The binder covered a patch of helices and adjoining loops on a DUF7662 domain-containing protein from Paenibacillus, a surface where aromatic side chains lay among lysines and arginines. A minibinder of 94 residues, it faced this patch with its second and third helices.

The target sequence was: MNDYKPLGRYLFGQSKQTVTLTFEEVERILGFKLPPSATMQPHWWSNTILDSSSQSIAWLKAFWRVSRVELGQRKRVTFVRSEIA

The starting binder was: SREDRLFAEYDRSFAEKEPFFERLERKGKRITKAEKERFTDLGWELLDLVDDIIIALRDIKRAGGGKTPSYLSARRELYAITRELRRLKKAFLQ

Structure prediction before any mutation:
Amino acid sequence: MNDYKPLGRYLFGQSKQTVTLTFEEVERILGFKLPPSATMQPHWWSNTILDSSSQSIAWLKAFWRVSRVELGQRKRVTFVRSEIA
Amino acid sequence: SREDRLFAEYDRSFAEKEPFFERLERKGKRITKAEKERFTDLGWELLDLVDDIIIALRDIKRAGGGKTPSYLSARRELYAITRELRRLKKAFLQ
């Protein structure tokens, strides 16, 4: 069982408007390795509101959204602050 | 009810933290890095309680109660809570 709350907490504390993290940096924040689906399928990073997946809930409840996922050599994810009124 | 208890728990936790938040509001741009880190910890504790409320409301909706006045009132209260937390984050982590 994987707990993605540490990523949410990390993002919640960031003052920046945009945060880019390599998958390795995400794993360091989480304390465990990302599942293969995260590194192979862009939709794993989806901002689905009705998705019960714990990963998307973690960043969405912290008021962040995924804006970009770069697979392959770069292996990075970019988050932007959600300015929902 | 379960959601009523969870809102009460949130309110107690928020009340415990409120003197610190008021102090940060007075400091404005003078908020230190250590105070921002403390706010992050406290804000995250409140968000964990929000998770419990969200789950409780989803359970009510799945059980067919999603159009009851009590559910709609709880949902409005949840939105107000998340709006306030977003406001505090914007104010203190800018």
């Amino acid at each position: 069982m994987n707990d993605y709350k540490p990523l949410g907490r990390y993002l919640f504390g960031q003052s920046k408007q945009t945060v880019t993290l390599t998958f390795e940096e995400v794993e360091r924040i989480l304390g465990f390795k990302l599942p293969p689906s995260a590194t192979m399928q862009p939709h794993w990073w989806s901002n689905t509101i009705l998705d019960s997946s714990s990963q998307s809930i973690a960043w969405l409840k912290a008021f962040w959204r995924v804006s970009r996922v770069e697979l392959g050599q770069r292996k990075r994810v970019t988050f932007v602050r959600s300015e929902i009124a | 009810s379960r959601e009523d208890r969870l809102f009460a728990e949130y309110d107690r936790s928020f009340a415990e933290k409120e003197p610190f938040f008021e102090r940060l509001e007075r400091k404005g741009k003078r908020i230190t890095k250590a105070e921002k880190e403390r706010f992050t910890d406290l804000g995250w504790e409140l968000l964990d309680l929000v998770d419990d409320i969200i789950i409780a409301l989803r359970d009510i909706k799945r059980a067919g109660g999603g159009k009851t006045p009590s559910y709609l009132s709880a949902r409005r209260e949840l939105y107000a809570i998340t709006r306030e937390l977003r406001r505090l984050k914007k104010a203190f982590l800018q």

All structures here were computed, and every verdict on binding came from a prediction of the interface, with nothing measured.

At the start, binder Trp44 on helix 2 lay against target Lys5, Gly8, Arg9, Phe12 and Lys61, while binder Asp41, Asp48 and Asp51 formed salt bridges with the basic members of that group. From helix 3, Leu85 and Arg86 rested on target Phe63. Each candidate was made from the best design so far, called the template, and every swap refers to a binder position.

L47Y came out far behind the starting template in the prediction. Leu47, on helix 2, had nestled against target Phe12, Lys61 and Phe63. The variant could not be placed reliably on the target, but a ring tipped with a hydroxyl was plausibly too large and polar for that greasy site.

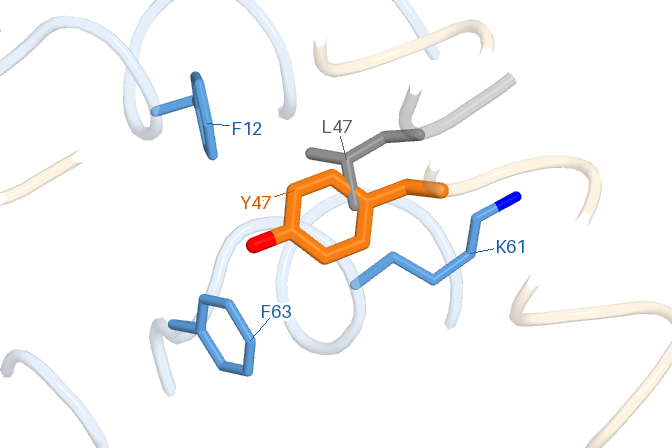
L47Y is shown with the old side chain in gray, the new one in orange, and target Phe12, Lys61 and Phe63 in blue. Dashes in these pictures mark polar contacts in a single prediction; some don't hold up in repeat predictions, and the text doesn't count them.

E37R gave a predicted loss. Glu37 on helix 2 had only grazed target Arg9, and the candidate had no dependable pose. Reversing the charge near a basic surface may have caused repulsion, although no contact established this.

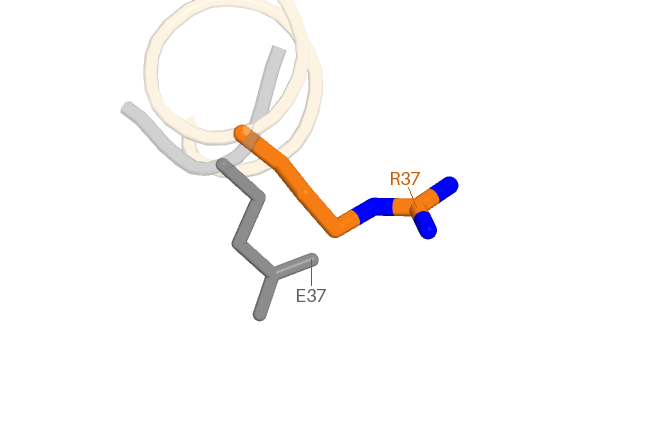
E37R is shown with no target residue near enough to be drawn.

With L47E, predicted affinity decreased sharply. The leucine's contacts with target Phe12, Lys61 and Phe63 gave way to an uncertain binding arrangement. Glutamate can pair with lysine, but stripping water from a charge beside two phenyl rings is costly. Together with the tyrosine result, this suggested a need for a nonpolar side chain of moderate size.

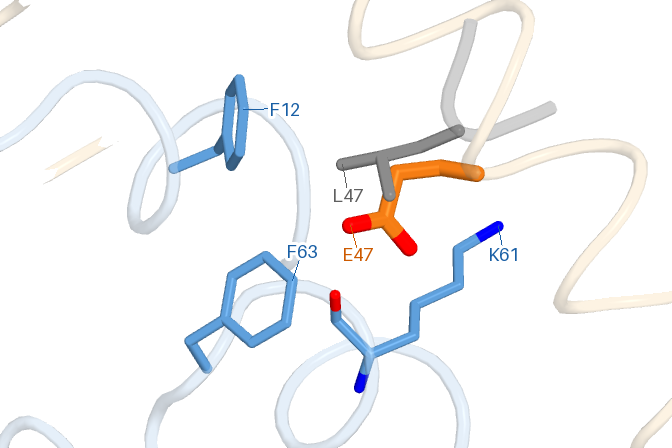
L47E is shown beside target Phe12, Lys61 and Phe63.

The L93P candidate was a poorer predicted binder. Leu93, at the end of helix 3, had touched target Gly13 and made a backbone hydrogen bond to target Ser15. Proline lacks an amide hydrogen and restricts the backbone, so it may have distorted this end of the helix; the modelled complex was too uncertain to tell.

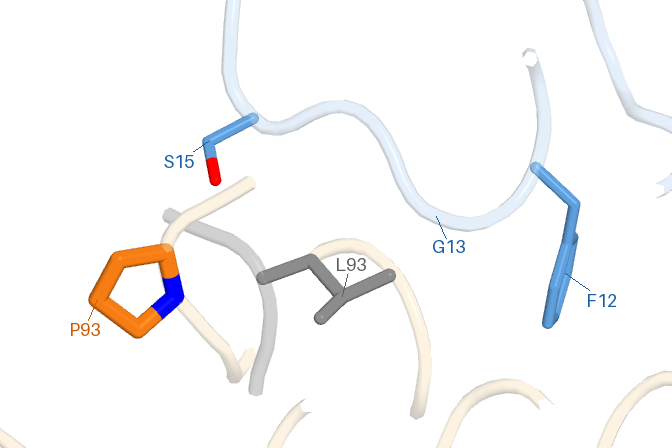
L93P is laid onto the earlier design's pose, near target Phe12, Gly13 and Ser15.

Q94E came out ahead in the prediction. The terminal Gln94 had made no lasting contact, whereas the glutamate lay against target Arg81 and formed a salt bridge with it. Because the two side chains are nearly the same shape, the added charge was the likely cause. This candidate became the template.

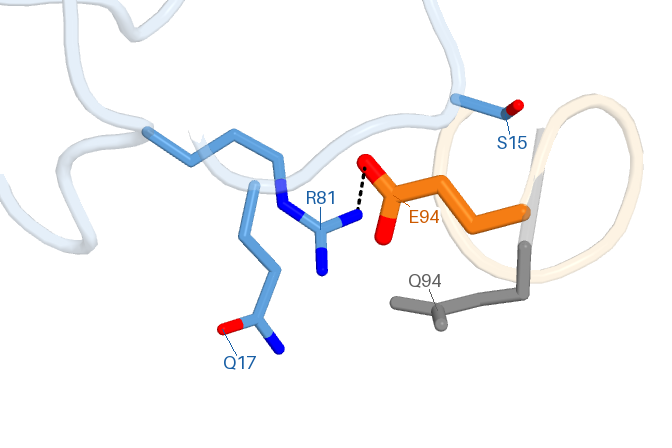
Q94E is shown with target Ser15, Gln17 and Arg81.

Predicted affinity increased with T40I. In the template, Thr40 on helix 2 leaned on target Arg9 and Phe12; isoleucine kept both contacts and also reached Gly13. Glycine leaves its backbone exposed, and a larger, wholly nonpolar side chain probably covered that spot and the neighboring ring better. Ile40 was carried forward.

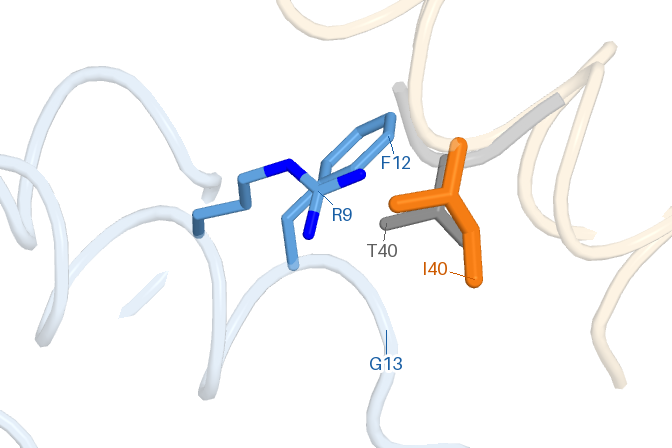
T40I is shown against target Arg9, Phe12 and Gly13.

D41L+K89R produced a large predicted loss. On helix 2, Leu41 gave up the aspartate's salt bridge to target Arg9 and found no steady partner. On helix 3, Arg89 stayed against target Phe12 and near the like-charged Arg81, as the lysine had, and added hydrogen bonds to the backbones of target Phe12 and Gln14. Further contacts appeared elsewhere, so the contacts did not readily explain so large a drop, and neither swap could be blamed alone.

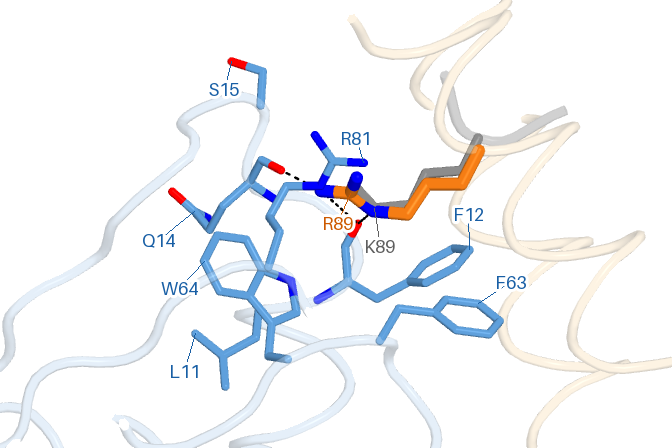
K89R is shown among target Leu11, Phe12, Gln14, Ser15, Phe63, Trp64 and Arg81.

The D51E+Y79F candidate was predicted to bind more tightly. Glu51 on helix 2 preserved the aspartate's packing and salt bridge with target Lys61 and, being one methylene longer, also reached target Ile57. On helix 3, Tyr79 had lacked a stable contact, while Phe79 met target Ala85. Either added nonpolar contact could have helped, and both swaps entered the template.

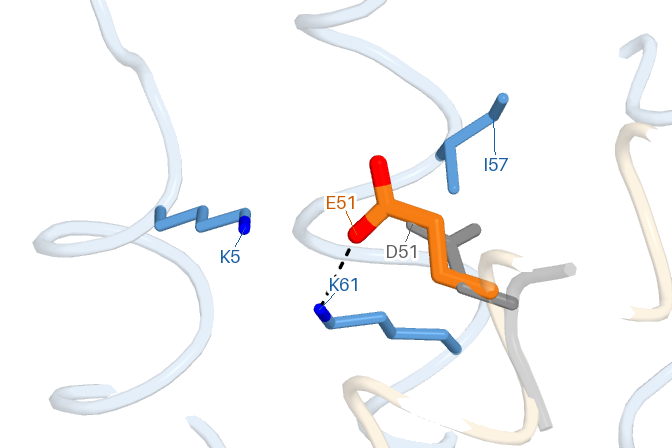
D51E is shown with target Lys5, Ile57 and Lys61.

E51W+T82F fell far behind in the prediction. Trp51 lay against target Ile49, Leu60 and Lys61 but could not keep the salt bridge. Phe82 on helix 3 added target Phe63 to the threonine's contact with Ile84. Meanwhile, binder Leu47 lost target Lys61, and binder Leu85 and Arg86 lost target Phe63. Despite some new contacts elsewhere, the two bulky rings may have unsettled their neighbors, compounding the loss of the charge pair.

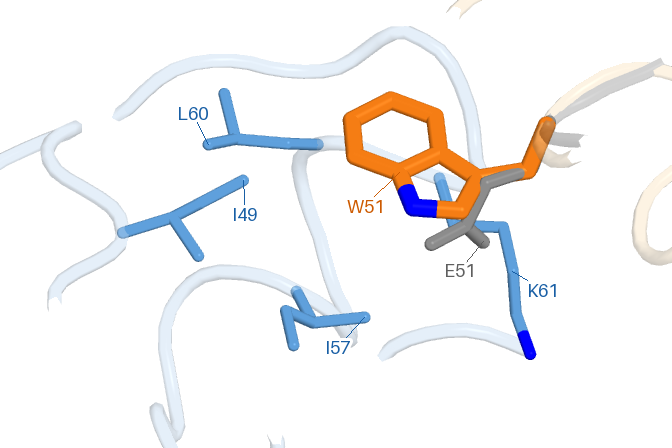
E51W is shown with the old binder laid onto the new pose, beside target Ile49, Ile57, Leu60 and Lys61.

E51Y+E94D made a much poorer predicted binder. Tyr51 still touched target Ile57 and Lys61, without the salt bridge. The shorter Asp94 kept its salt bridge to target Arg81, but its packing shifted to Ser15. The missing charge at binder position 51 was a reasonable suspect, though the paired swaps left this unproven.

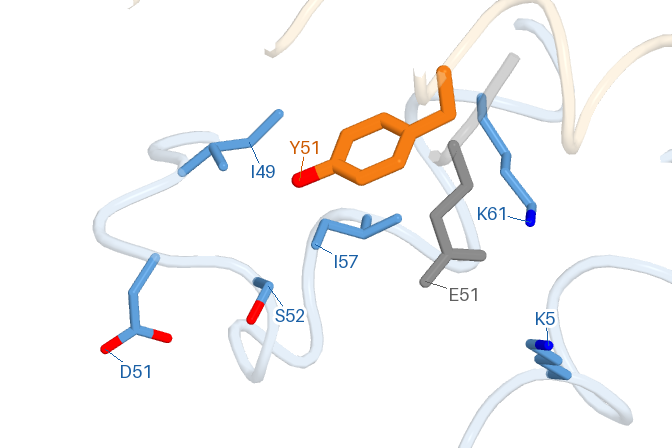
E51Y is shown among target Lys5, Ile49, Asp51, Ser52, Ile57 and Lys61.

For R62H+E94Q, predicted affinity decreased. Arg62 on helix 2 had paired with the target's Asp51, whereas histidine merely brushed target Leu50. Gln94 surrendered the salt bridge to target Arg81, and a new one between binder Arg86 and target Glu83 apparently did not compensate. The result agreed with the earlier predicted gain from Q94E, but the histidine's share remained unknown.

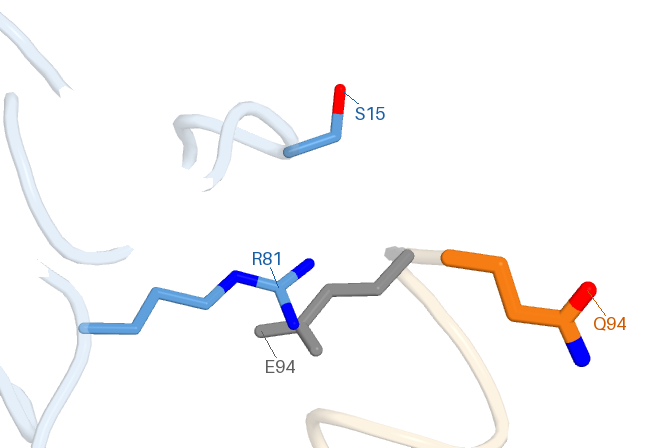
E94Q is shown near target Ser15 and Arg81.

D41Y+K61V came out about level in the prediction, and the template stayed as it was. Tyr41 traded the salt bridge with target Arg9 for a glancing contact. The binder's Lys61 had scarcely reached target Leu50, and valine made no steady contact, while binder Arg62 gained a hydrogen bond to that leucine's backbone. Either the lost bridge mattered little or other changes offset it.

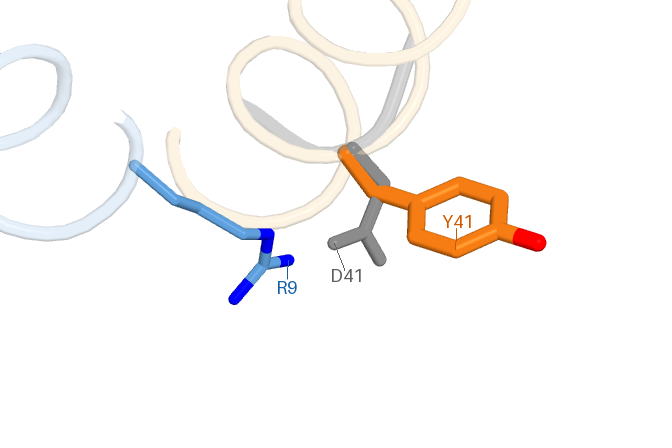
D41Y is shown next to target Arg9.

L93F left predicted affinity essentially unchanged and was not kept. In this template, Leu93 only skimmed target Phe12, Gly13 and Ser15, and phenylalanine skimmed Ser15 alone, with contacts both gained and lost elsewhere. Such tolerance fitted the idea that proline had acted through the backbone.

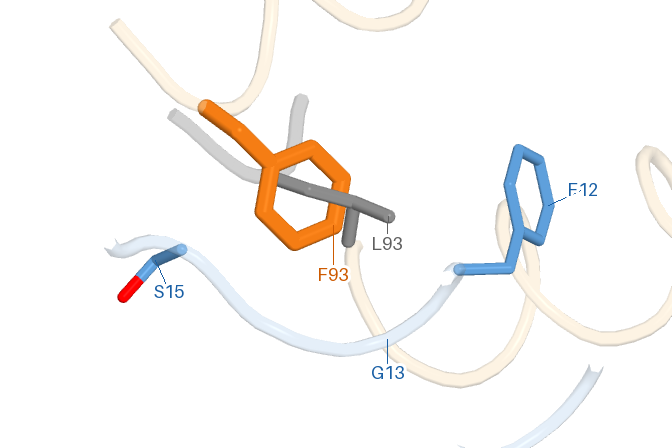
L93F is shown with target Phe12, Gly13 and Ser15.

D41Q brought neither a clear predicted gain nor a loss, so Asp41 remained. Glutamine made only faint contact with target Arg9, and binder Phe79 picked up target Ile84. This single swap suggested that the salt bridge was dispensable, perhaps because water competed for both charges. The large predicted loss with D41L+K89R therefore more likely arose from Arg89, from leucine in particular, or from their combination.

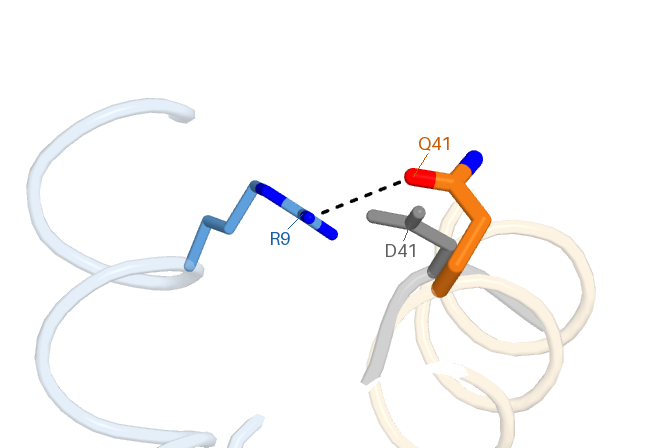
D41Q is shown beside target Arg9.

The F39N+E51G candidate was predicted to bind more weakly. On helix 2, Asn39 lost the phenylalanine's contact with target Phe12, while Gly51 lost the salt bridge and hardly reached target Ile57 and Lys61. Glycine also tends to destabilize helices. Either swap could have been responsible, and new contacts, including a bridge from binder Glu37 to target Arg9, evidently did not make up the difference.

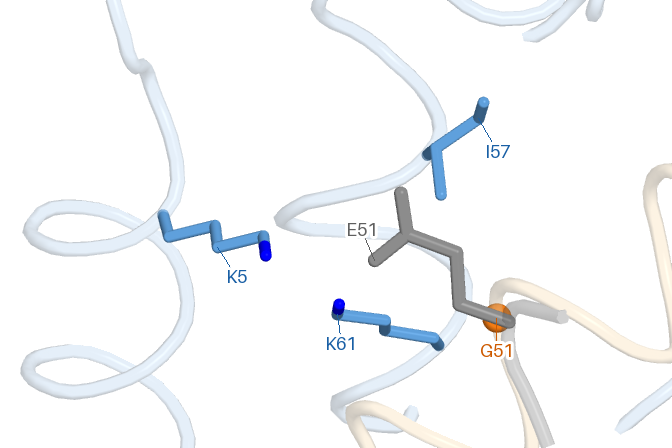
E51G is shown with target Lys5, Ile57 and Lys61.

D48N+T82F yielded a predicted gain and became the template. Asp48 on helix 2 had formed salt bridges with target Lys5 and Lys61; asparagine rested on the first and hydrogen-bonded to the second, while binder Glu51 took up a bridge to Lys5. Where Thr82 had touched target Ile84, Phe82 lay against target Ile49, Lys61 and Phe63. Binder Leu47 lost its contact with Phe63, and binder Arg86 and Lys90 both paired with target Glu83. Since T82F had also been part of a large predicted loss, its value may have depended on its neighbors: here the ring met target Ile49, which Trp51 had contacted in that earlier candidate. Neither swap was tested alone.

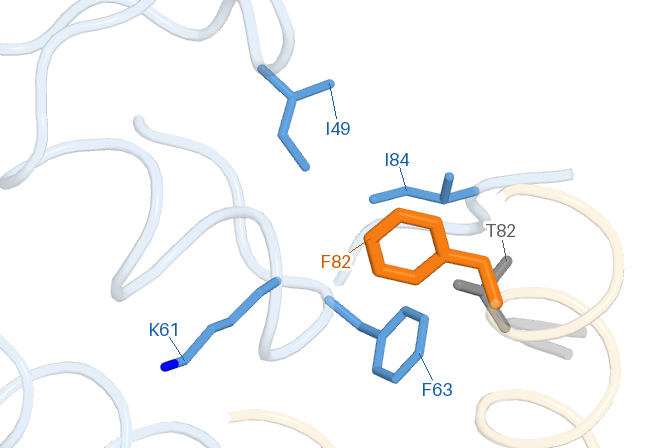
T82F is shown among target Ile49, Lys61, Phe63 and Ile84.

The best design overall carried T40I+D48N+D51E+Y79F+T82F+Q94E. It was a far better predicted binder than the start, with a confidently modelled interface.

Its sequence was: SREDRLFAEYDRSFAEKEPFFERLERKGKRITKAEKERFIDLGWELLNLVEDIIIALRDIKRAGGGKTPSYLSARRELFAIFRELRRLKKAFLE

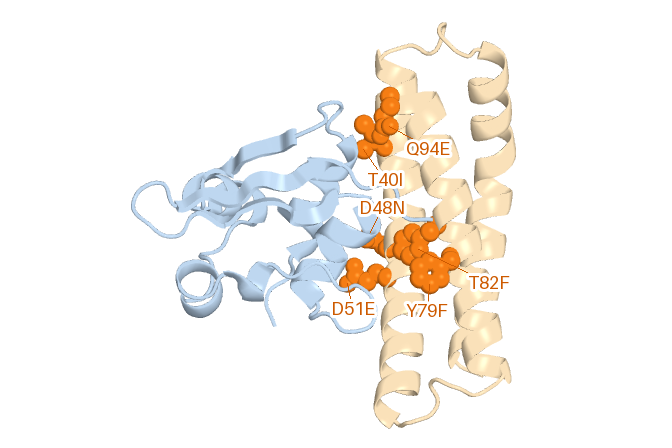
The whole final complex is shown with the target in pale blue, the binder in pale orange, and side chains that differ from the start as orange spheres.

Against this target, the predictions favored a nonpolar center. Binder Phe39, Ile40, Trp44 and Leu47 gathered around target Phe12, while binder Phe82 and Leu85 covered target Phe63 and binder Phe79 met target Ile84. Isoleucine was preferred to threonine at position 40, and leucine strongly preferred to tyrosine or glutamate at 47. Phe79 and Phe82 were supported only as members of pairs.

Around that center, the predictions favored partners for the target's basic residues: glutamate at binder position 51 for target Lys5 and Lys61, glutamate at 94 for target Arg81, and a hydrogen-bonding asparagine at 48 when Phe82 accompanied it. Positions 41 and 93 allowed some variety. The changes to avoid were a bulky polar or charged side chain at 47, proline at 93, arginine at 37, the D41L+K89R pair, and removal of the acid at 94 or 51, although the evidence at 51 always involved a second swap.